The binder covers a patch of the DUF3168 domain-containing protein from Pseudoalteromonas made up of one face of a helix, the strand and loops that follow it, and a leucine from another helix. Every structure and outcome here is a computed prediction, and none has been measured.

Target: MIELAIPSILSLVLDNVYHIKISEMNKDAALCWRIVTDKPNDVLSRYGQRVARVQISSVSSDPLQANSLSKELRYFLRNIRGAFNGVTINSISEKETIPDYSGDPDVHRKIIDFNFHYGEQP

Starting 67-residue minibinder: DEDFAYSVFDDEEEAREFARKYPDFVLFVDDGGLYYAVKDLDGSSSSSESLLRLFFRFFRGNFRLLN

Here is the predicted structure of the unmutated complex.
Amino acid sequence: MIELAIPSILSLVLDNVYHIKISEMNKDAALCWRIVTDKPNDVLSRYGQRVARVQISSVSSDPLQANSLSKELRYFLRNIRGAFNGVTINSISEKETIPDYSGDPDVHRKIIDFNFHYGEQP
Amino acid sequence: DEDFAYSVFDDEEEAREFARKYPDFVLFVDDGGLYYAVKDLDGSSSSSESLLRLFFRFFRGNFRLLN
């Protein structure tokens, strides 16, 4: 399941990883992720290939730290492939940056959508 | 036993930069001059030889450790 692969990948960047929302979070930096869509690959669908659009937030009370974490995340994800919890990650591509509309002045988020190109084996 | 992460580079310095930033990744080079940074995610690999055998099962070619 792609939902098991994503946190395994992100933990190589930063241990503090959350699904959907940050709970009980008092640390300076975190990664938070959610799946926006998860669809068959239009070109390679007959081979069980899929594309998950994953929104990943680099979060900190310090805006420079959020920026730095976001830069590291982009660098790591564009370079990483492999097998994670029965999921083969073929490539990860950055799609777009999304504005942080939360309005919380004490929390800084860099929100980026990525496409995870992957396959699952039964 | 089959979980692993890797990156591929066509430039040695790029591969070394990646490994400096992520020191748990081990560098290899193949006969074609491609550089691979590889990490075993299951924690079962305790040596470069073990990691190379895992990686060789998925990728054909001759690889050597890059120090």
């Amino acid at each position: 399941m792609i939902e098991l692969a994503i946190p395994s990948i992100l933990s190589l960047v930063l241990d503090n990883v959350y699904h959907i929302k940050i709970s009980e979070m008092n640390k300076d930096a975190a990664l938070c992720w959610r799946i926006v869509t998860d669809k068959p690959n239009d070109v390679l669908s007959r081979y069980g290939q899929r594309v998950a659009r994953v929104q990943i937030s680099s979060v900190s009370s310090d805006p420079l730290q959020a920026n730095s974490l976001s830069k590291e995340l982009r660098y790591f994800l564009r370079n990483i492939r492999g097998a994670f919890n029965g999921v083969t990650i073929n490539s990860i591509s950055e799609k777009e940056t999304i504005p942080d509309y939360s309005g919380d002045p004490d929390v800084h988020r860099k929100i980026i959508d990525f496409n995870f190109h992957y396959g699952e084996q039964p | 036993d089959e979980d692993f992460a890797y990156s591929v580079f066509d430039d040695e310095e790029e591969a070394r930069e990646f490994a400096r930033k992520y020191p748990d990744f081990v560098l290899f080079v193949d006969d074609g001059g491609l550089y691979y940074a590889v990490k075993d995610l299951d924690g079962s690999s305790s040596s470069s030889e073990s990691l190379l055998r895992l990686f060789f099962r998925f990728f054909r070619g001759n690889f050597r450790l890059l120090n």

The binder's first strand pairs with target R81 and A83, while its first helix and the following loop face target E72, Y75, F76 and N79. Each trial makes substitutions in the best binder so far, called the template, and is compared with it.

## Trial 1

Problem: What do Y6->F and S7->A in the first strand, with K21->R in the first helix, do to the starting design?

Solution: Predicted binding is improved, and this variant becomes the template. F6 keeps the backbone hydrogen bond to target R81, and R21 still meets target Y75. A7 stays against target N79 but loses serine's hydrogen bond, which seems dispensable. The contacts do not explain the gain.

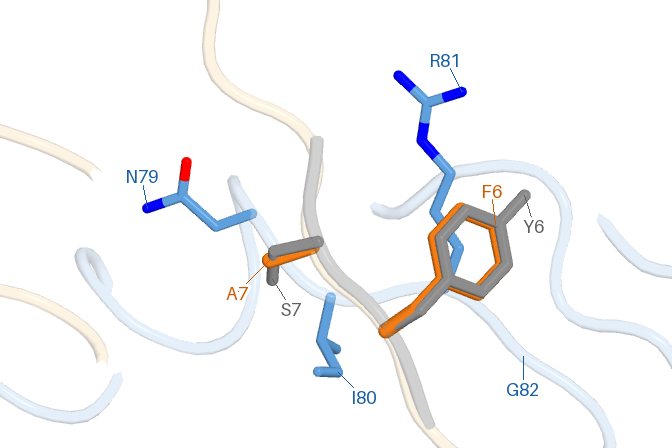
Y6->F and S7->A beside target N79 to G82, with old side chains gray, new ones orange and target residues blue. Only one of the repeated predictions is pictured each time, with dashes for its possible hydrogen bonds; only those that persist from model to model count as bonds in the text.

## Trial 2

Problem: How do A7->L and the loop substitution F25->A fare?

Solution: The calculation strongly disfavors them and cannot place the binder reliably. Leucine may crowd target N79, while alanine removes the ring that covered target F76 and I80. Either could be responsible.

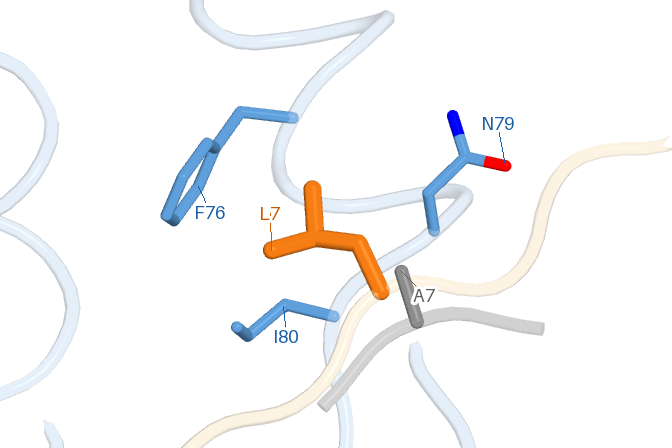
A7->L near target F76, N79 and I80.

## Trial 3

Problem: What follows from A7->N with R21->Y?

Solution: Predicted affinity is much lower. The new residues still touch target N79 and Y75, respectively, but binder F9 loses target N79 and binder Y22 no longer rests against target E72. The bulkier side chains may shift the binder along this helix.

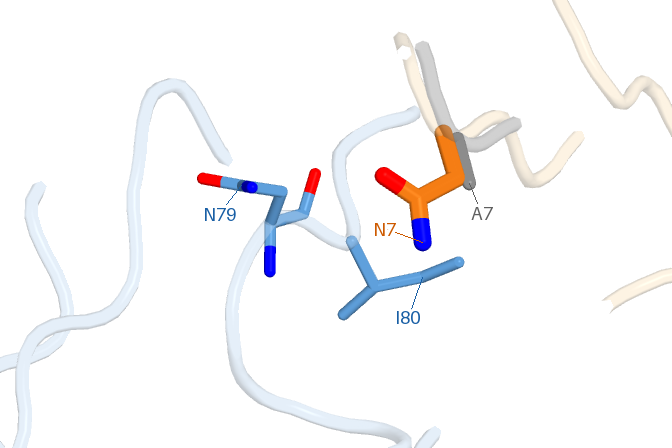
A7->N beside target N79 and I80.

## Trial 4

Problem: What is the effect of D42->N in a loop and S48->E in the second helix?

Solution: Predicted binding is essentially unchanged, and the template stays. Neither position keeps contact with the target before or after, which may explain why the altered charges matter little.

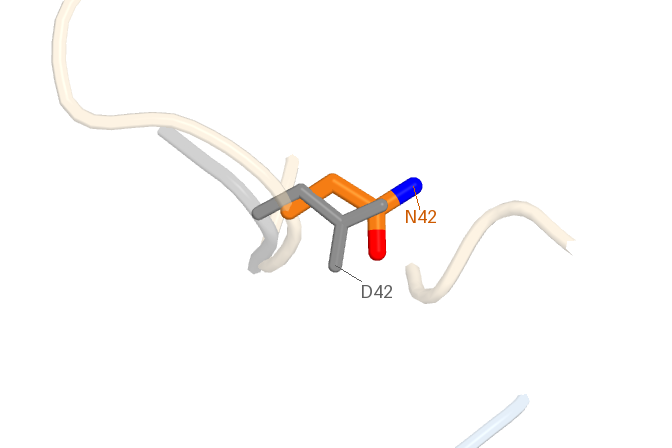
D42->N, with no target residue close enough to draw.

## Trial 5

Problem: How does D42->N fare alongside D3->E, in the loop before the first strand?

Solution: The variant ranks about level and is not kept. The longer E3 retains the hydrogen bond to the backbone of target N85, trading contact with target A83 and F84 for contact with N85. N42 remains off the interface.

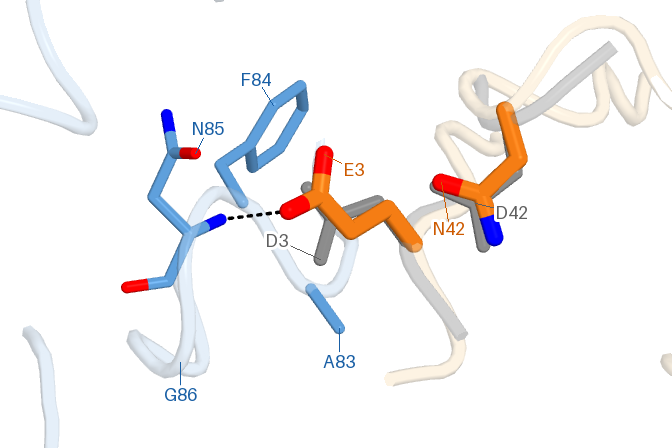
D3->E and D42->N, with target A83 to G86.

## Trial 6

Problem: What happens when D3->E accompanies V8->P in the first strand?

Solution: Predicted affinity is about the same, so the template stands. E3 behaves as in trial 5. V8 only grazed target N79, whereas P8 rests against target R81. Proline often disrupts strands but seems tolerated here.

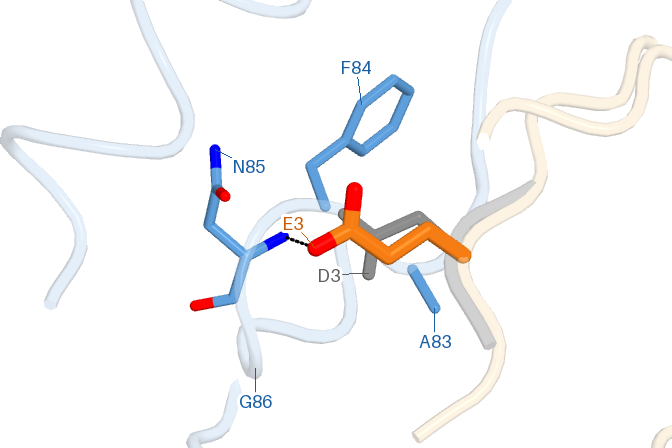
D3->E beside target A83 to G86.

## Trial 7

Problem: Where do D3->Q, F9->L in the first strand and E17->D in the first helix rank?

Solution: They rank lower. Q3 makes the contacts seen for E3, and position 17 remains marginal to target Y75. L9 scarcely reaches target N79, where the phenylalanine ring lay, making it a plausible cause.

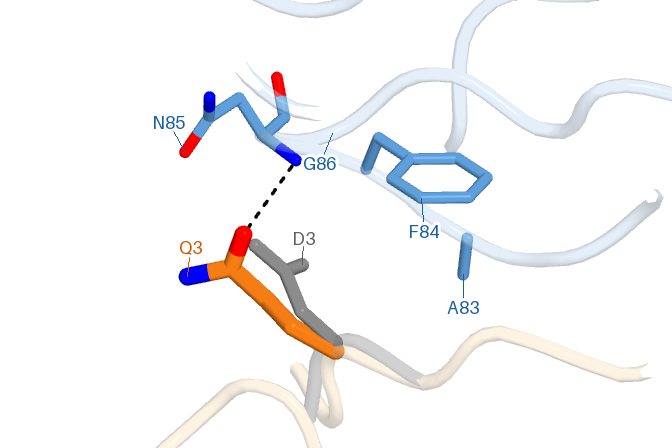
D3->Q beside target A83 to G86.

## Trial 8

Problem: What if F9->L and E17->D come with F4->Y in the first strand?

Solution: Predicted binding is reduced. Y4 keeps the backbone hydrogen bond to target A83 and adds contact with target G82, but L9 again falls short of target N79. Two similar losses implicate the shared substitutions without separating them.

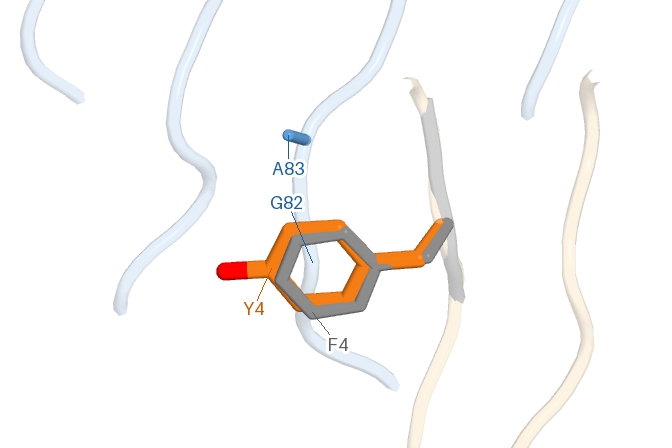
F4->Y beside target G82 and A83.

## Trial 9

Problem: What comes of Y36->W in the third strand and F56->S in the second helix?

Solution: The pair is superior by the score and enters the template. Neither position has a lasting target contact, and binder F4 even loses its side-chain contact with target A83. The interface does not explain the gain, which might arise within the binder's fold.

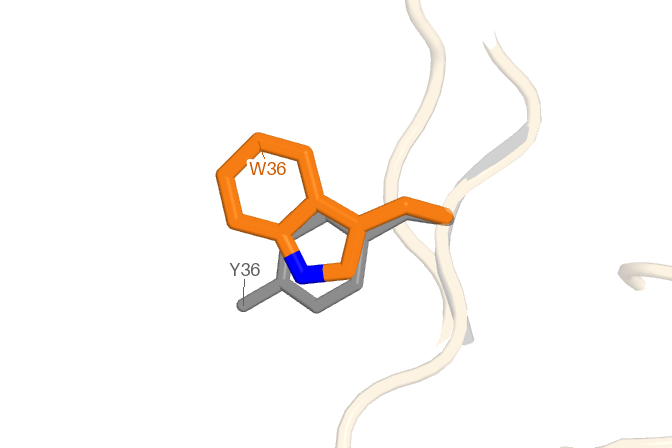
Y36->W, with no target residue close enough to draw.

## Trial 10

Problem: How does the calculation treat the loop substitutions D3->W and Y22->L?

Solution: It strongly disfavors them, finding no dependable binding arrangement. Leucine cannot supply Y22's hydrogen bond to target E72 or its ring against target Y75 and F76. Tryptophan lacks the carboxylate suited to the backbone of target N85. Both losses may contribute.

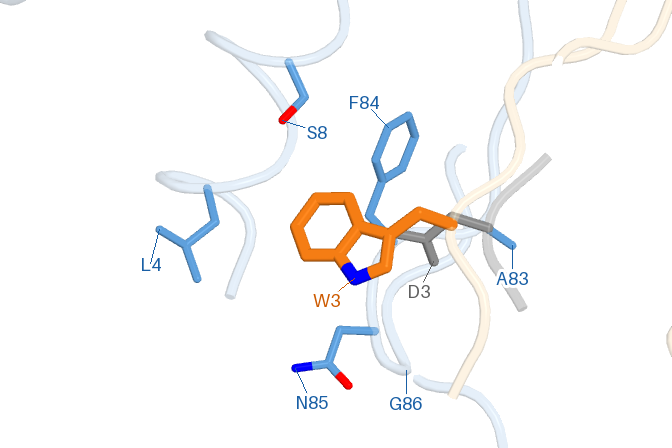
D3->W near target L4, S8 and A83 to G86.

## Trial 11

Problem: What results from F18->Y in the first helix together with Y22->F?

Solution: Predicted affinity is far lower. Y18 keeps its contacts with target Y75, F76 and N79 and adds a hydrogen bond to F76's backbone, but F22 loses target E72 entirely. The lost bond may be valuable, or the new hydroxyl costly to bury.

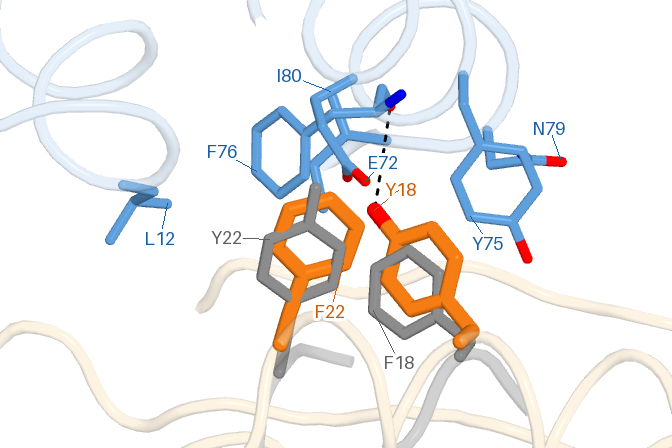
F18->Y and Y22->F near target E72, Y75, F76 and N79.

## Trial 12

Problem: How do R21->K and the loop substitutions L41->S and G61->S compare with the template?

Solution: They are inferior by the score. K21 still meets target Y75, position 61 stays off the interface, and binder F4 gains contact with target G82 and A83. Small, polar S41 gives up leucine's hydrophobic contact with target L12 and F84, the likeliest cost.

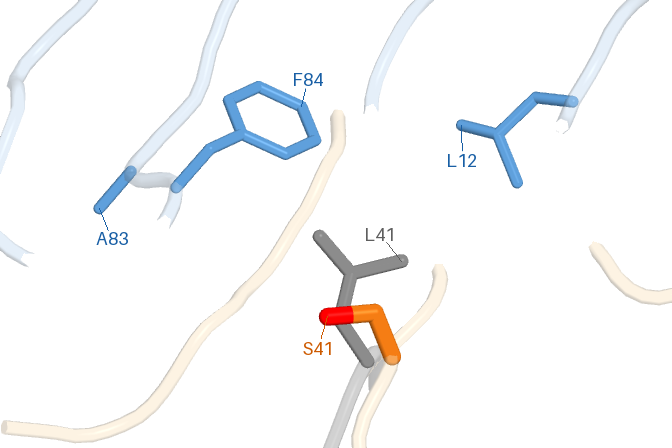
L41->S near target L12, A83 and F84.

## Trial 13

Problem: What do D3->Q, F6->L and R21->G do together?

Solution: Predicted binding is greatly reduced. Q3 and L6 preserve their hydrogen bonds, and binder F4 gains contact with target G82 and A83. However, L6 loses target G82, G21 loses target Y75, and binder F18 loses target N79. Glycine may also loosen the binder's helix.

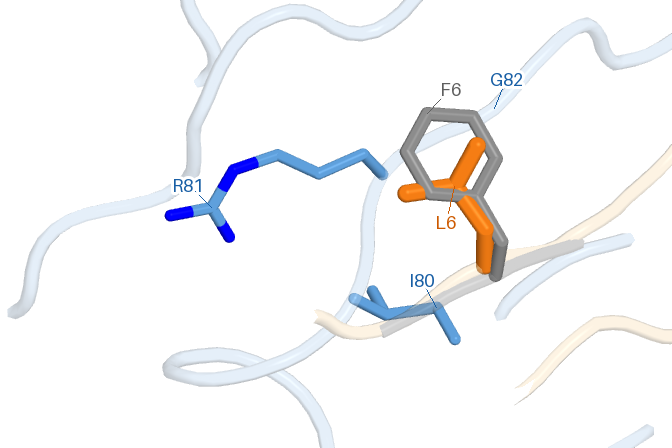
F6->L beside target I80, R81 and G82.

## Trial 14

Problem: How does A7->V fare with F18->V?

Solution: The variant ranks far lower, and its placement is uncertain. Valine probably cannot span target Y75, F76 and N79 as F18 did, and its branched shape may be too bulky at position 7.

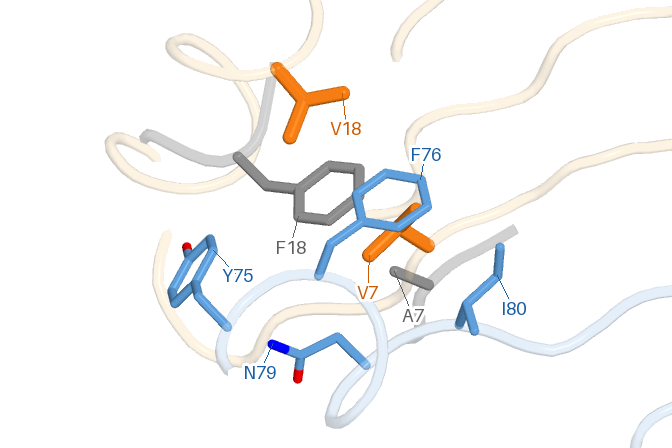
F18->V and A7->V near target Y75, F76, N79 and I80.

## Trial 15

Problem: What follows from E2->Y in the opening loop and A5->G in the first strand?

Solution: Predicted binding is about unchanged, and neither is kept. Position 2 only brushes target A83 either way. Glycine removes the methyl group that sat against target I80 and F84, leaving faint contacts, apparently at little cost in this pairing.

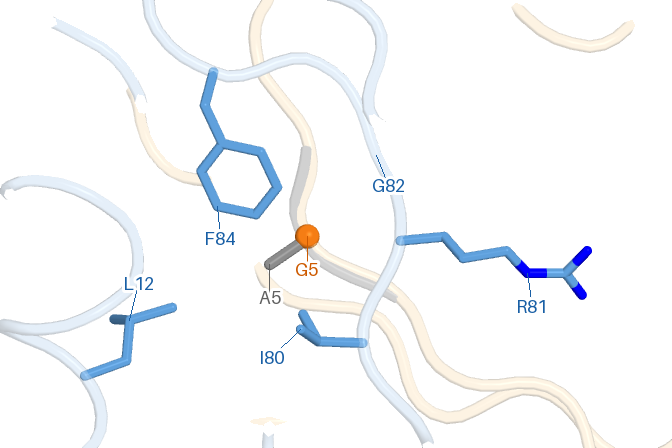
A5->G near target I80, R81, G82 and F84.

## Trial 16

Problem: What is the effect of F4->W, A7->Y and L41->A?

Solution: The combination is far inferior by the score, with no trustworthy complex. Larger rings may crowd the strand beside target A83 and N79, while alanine probably cannot reach target L12 and F84 as leucine did.

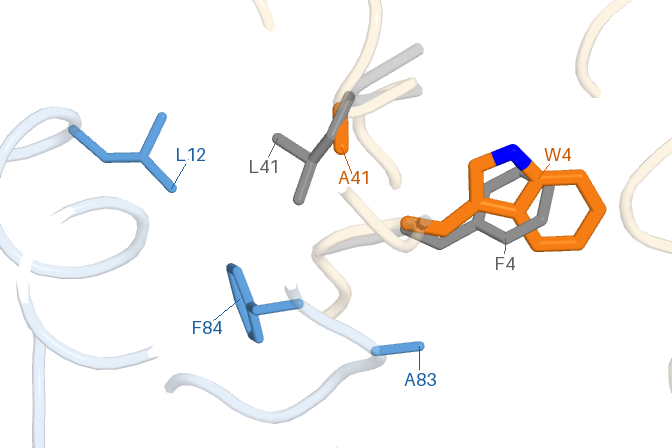
F4->W and L41->A near target L12, A83 and F84, with the variant laid onto the earlier design's pose.

## Trial 17

Problem: Where do D3->A and F25->Y rank?

Solution: They rank lower. A3 loses the hydrogen bond to target N85. Y25 keeps target I80 but loses target F76, and binder K39 leaves target L12. A hydroxyl may suit this hydrophobic patch poorly, though the lost bond could also account for the drop.

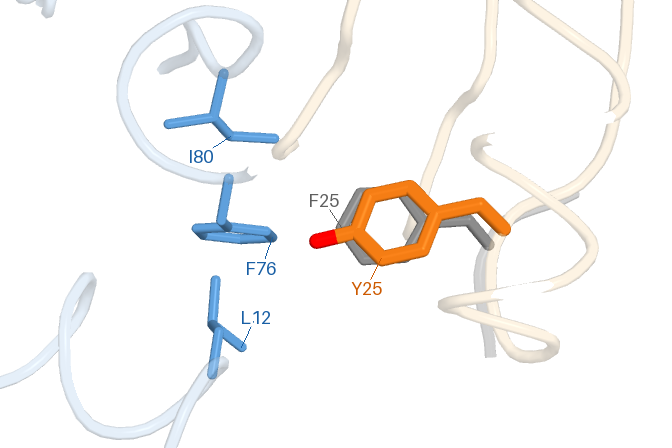
F25->Y near target L12, F76 and I80.

## Trial 18

Problem: What comes of D3->E with L34->R in the third strand and F59->M in the second helix?

Solution: Predicted affinity is higher, and all three join the template. E3 now lies against target A83, F84 and N85 and hydrogen-bonds to the backbones of target N85 and G86. R34 and M59 have no lasting target contact. Since D3->E brought no gain in trials 5 and 6, its benefit may depend on the other substitutions present.

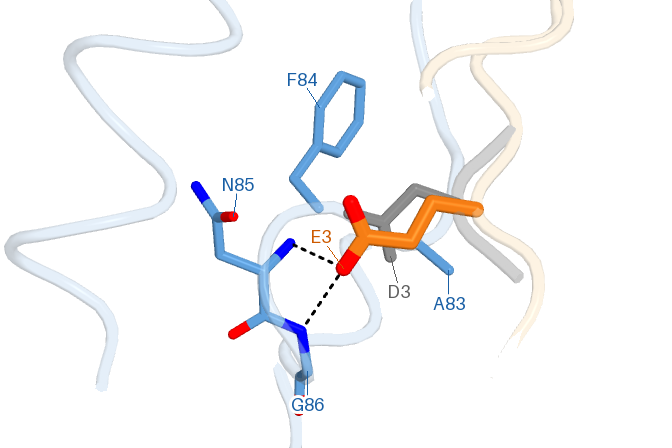
D3->E beside target A83 to G86.

## Trial 19

Problem: How do A5->Q, A7->Y and V8->Q, all in the first strand, fare?

Solution: The calculation strongly disfavors them and gives no reliable placement. The two alanines sat against target I80, F84 and N79, so larger replacements may push the paired strands apart. The part played by Q8 is unclear.

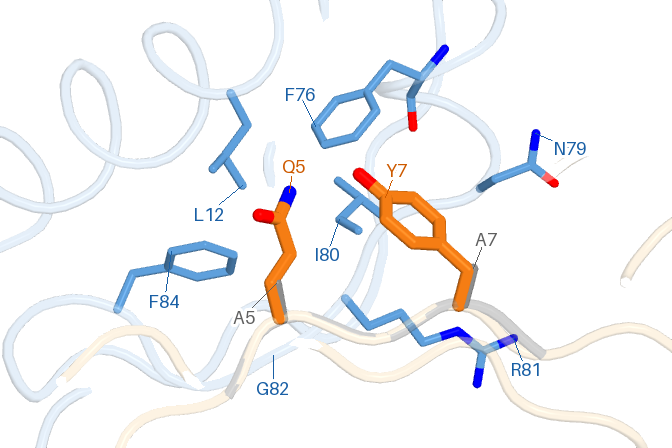
A5->Q and A7->Y near target N79, I80 and F84, with the variant laid onto the earlier design's pose.

## The resulting design

The best design comes from trial 18 and carries D3->E, Y6->F, S7->A, K21->R, L34->R, Y36->W, F56->S and F59->M. It ranks far above the start, and its interface is predicted with confidence.

Final sequence: DEEFAFAVFDDEEEAREFARRYPDFVLFVDDGGRYWAVKDLDGSSSSSESLLRLFSRFMRGNFRLLN

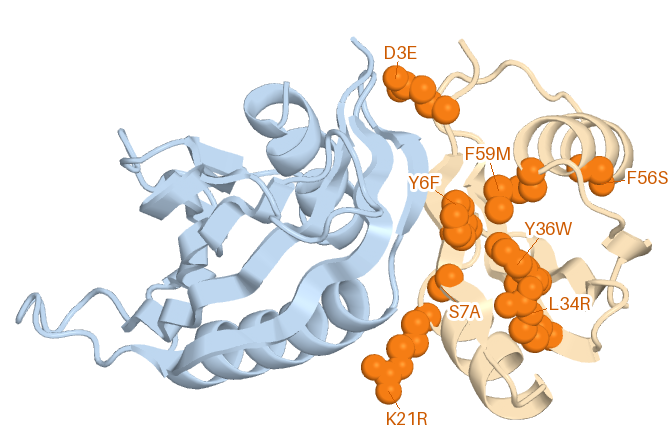
The final complex, with the target pale blue, the binder pale orange and side chains that differ from the start as orange spheres.

## What the target wants

Because substitutions came in groups, each preference is an inference. The predictions favor a binder strand whose positions 4 and 6 form backbone hydrogen bonds with target A83 and R81, with small side chains at 5 and 7 and an acidic residue at 3 reaching the backbone of target N85.

Along the target's helix and the adjoining I80, they favor phenylalanines at binder positions 9, 18 and 25, a tyrosine at 22 to hydrogen-bond with target E72, and a long side chain such as arginine at 21 against target Y75. Binder L41 supplies hydrophobic cover for target L12 and F84.

The predictions argue against anything larger than serine at 7, shrinking the contacting rings or L41, adding hydroxyls at 18 or 25, and removing the one at 22.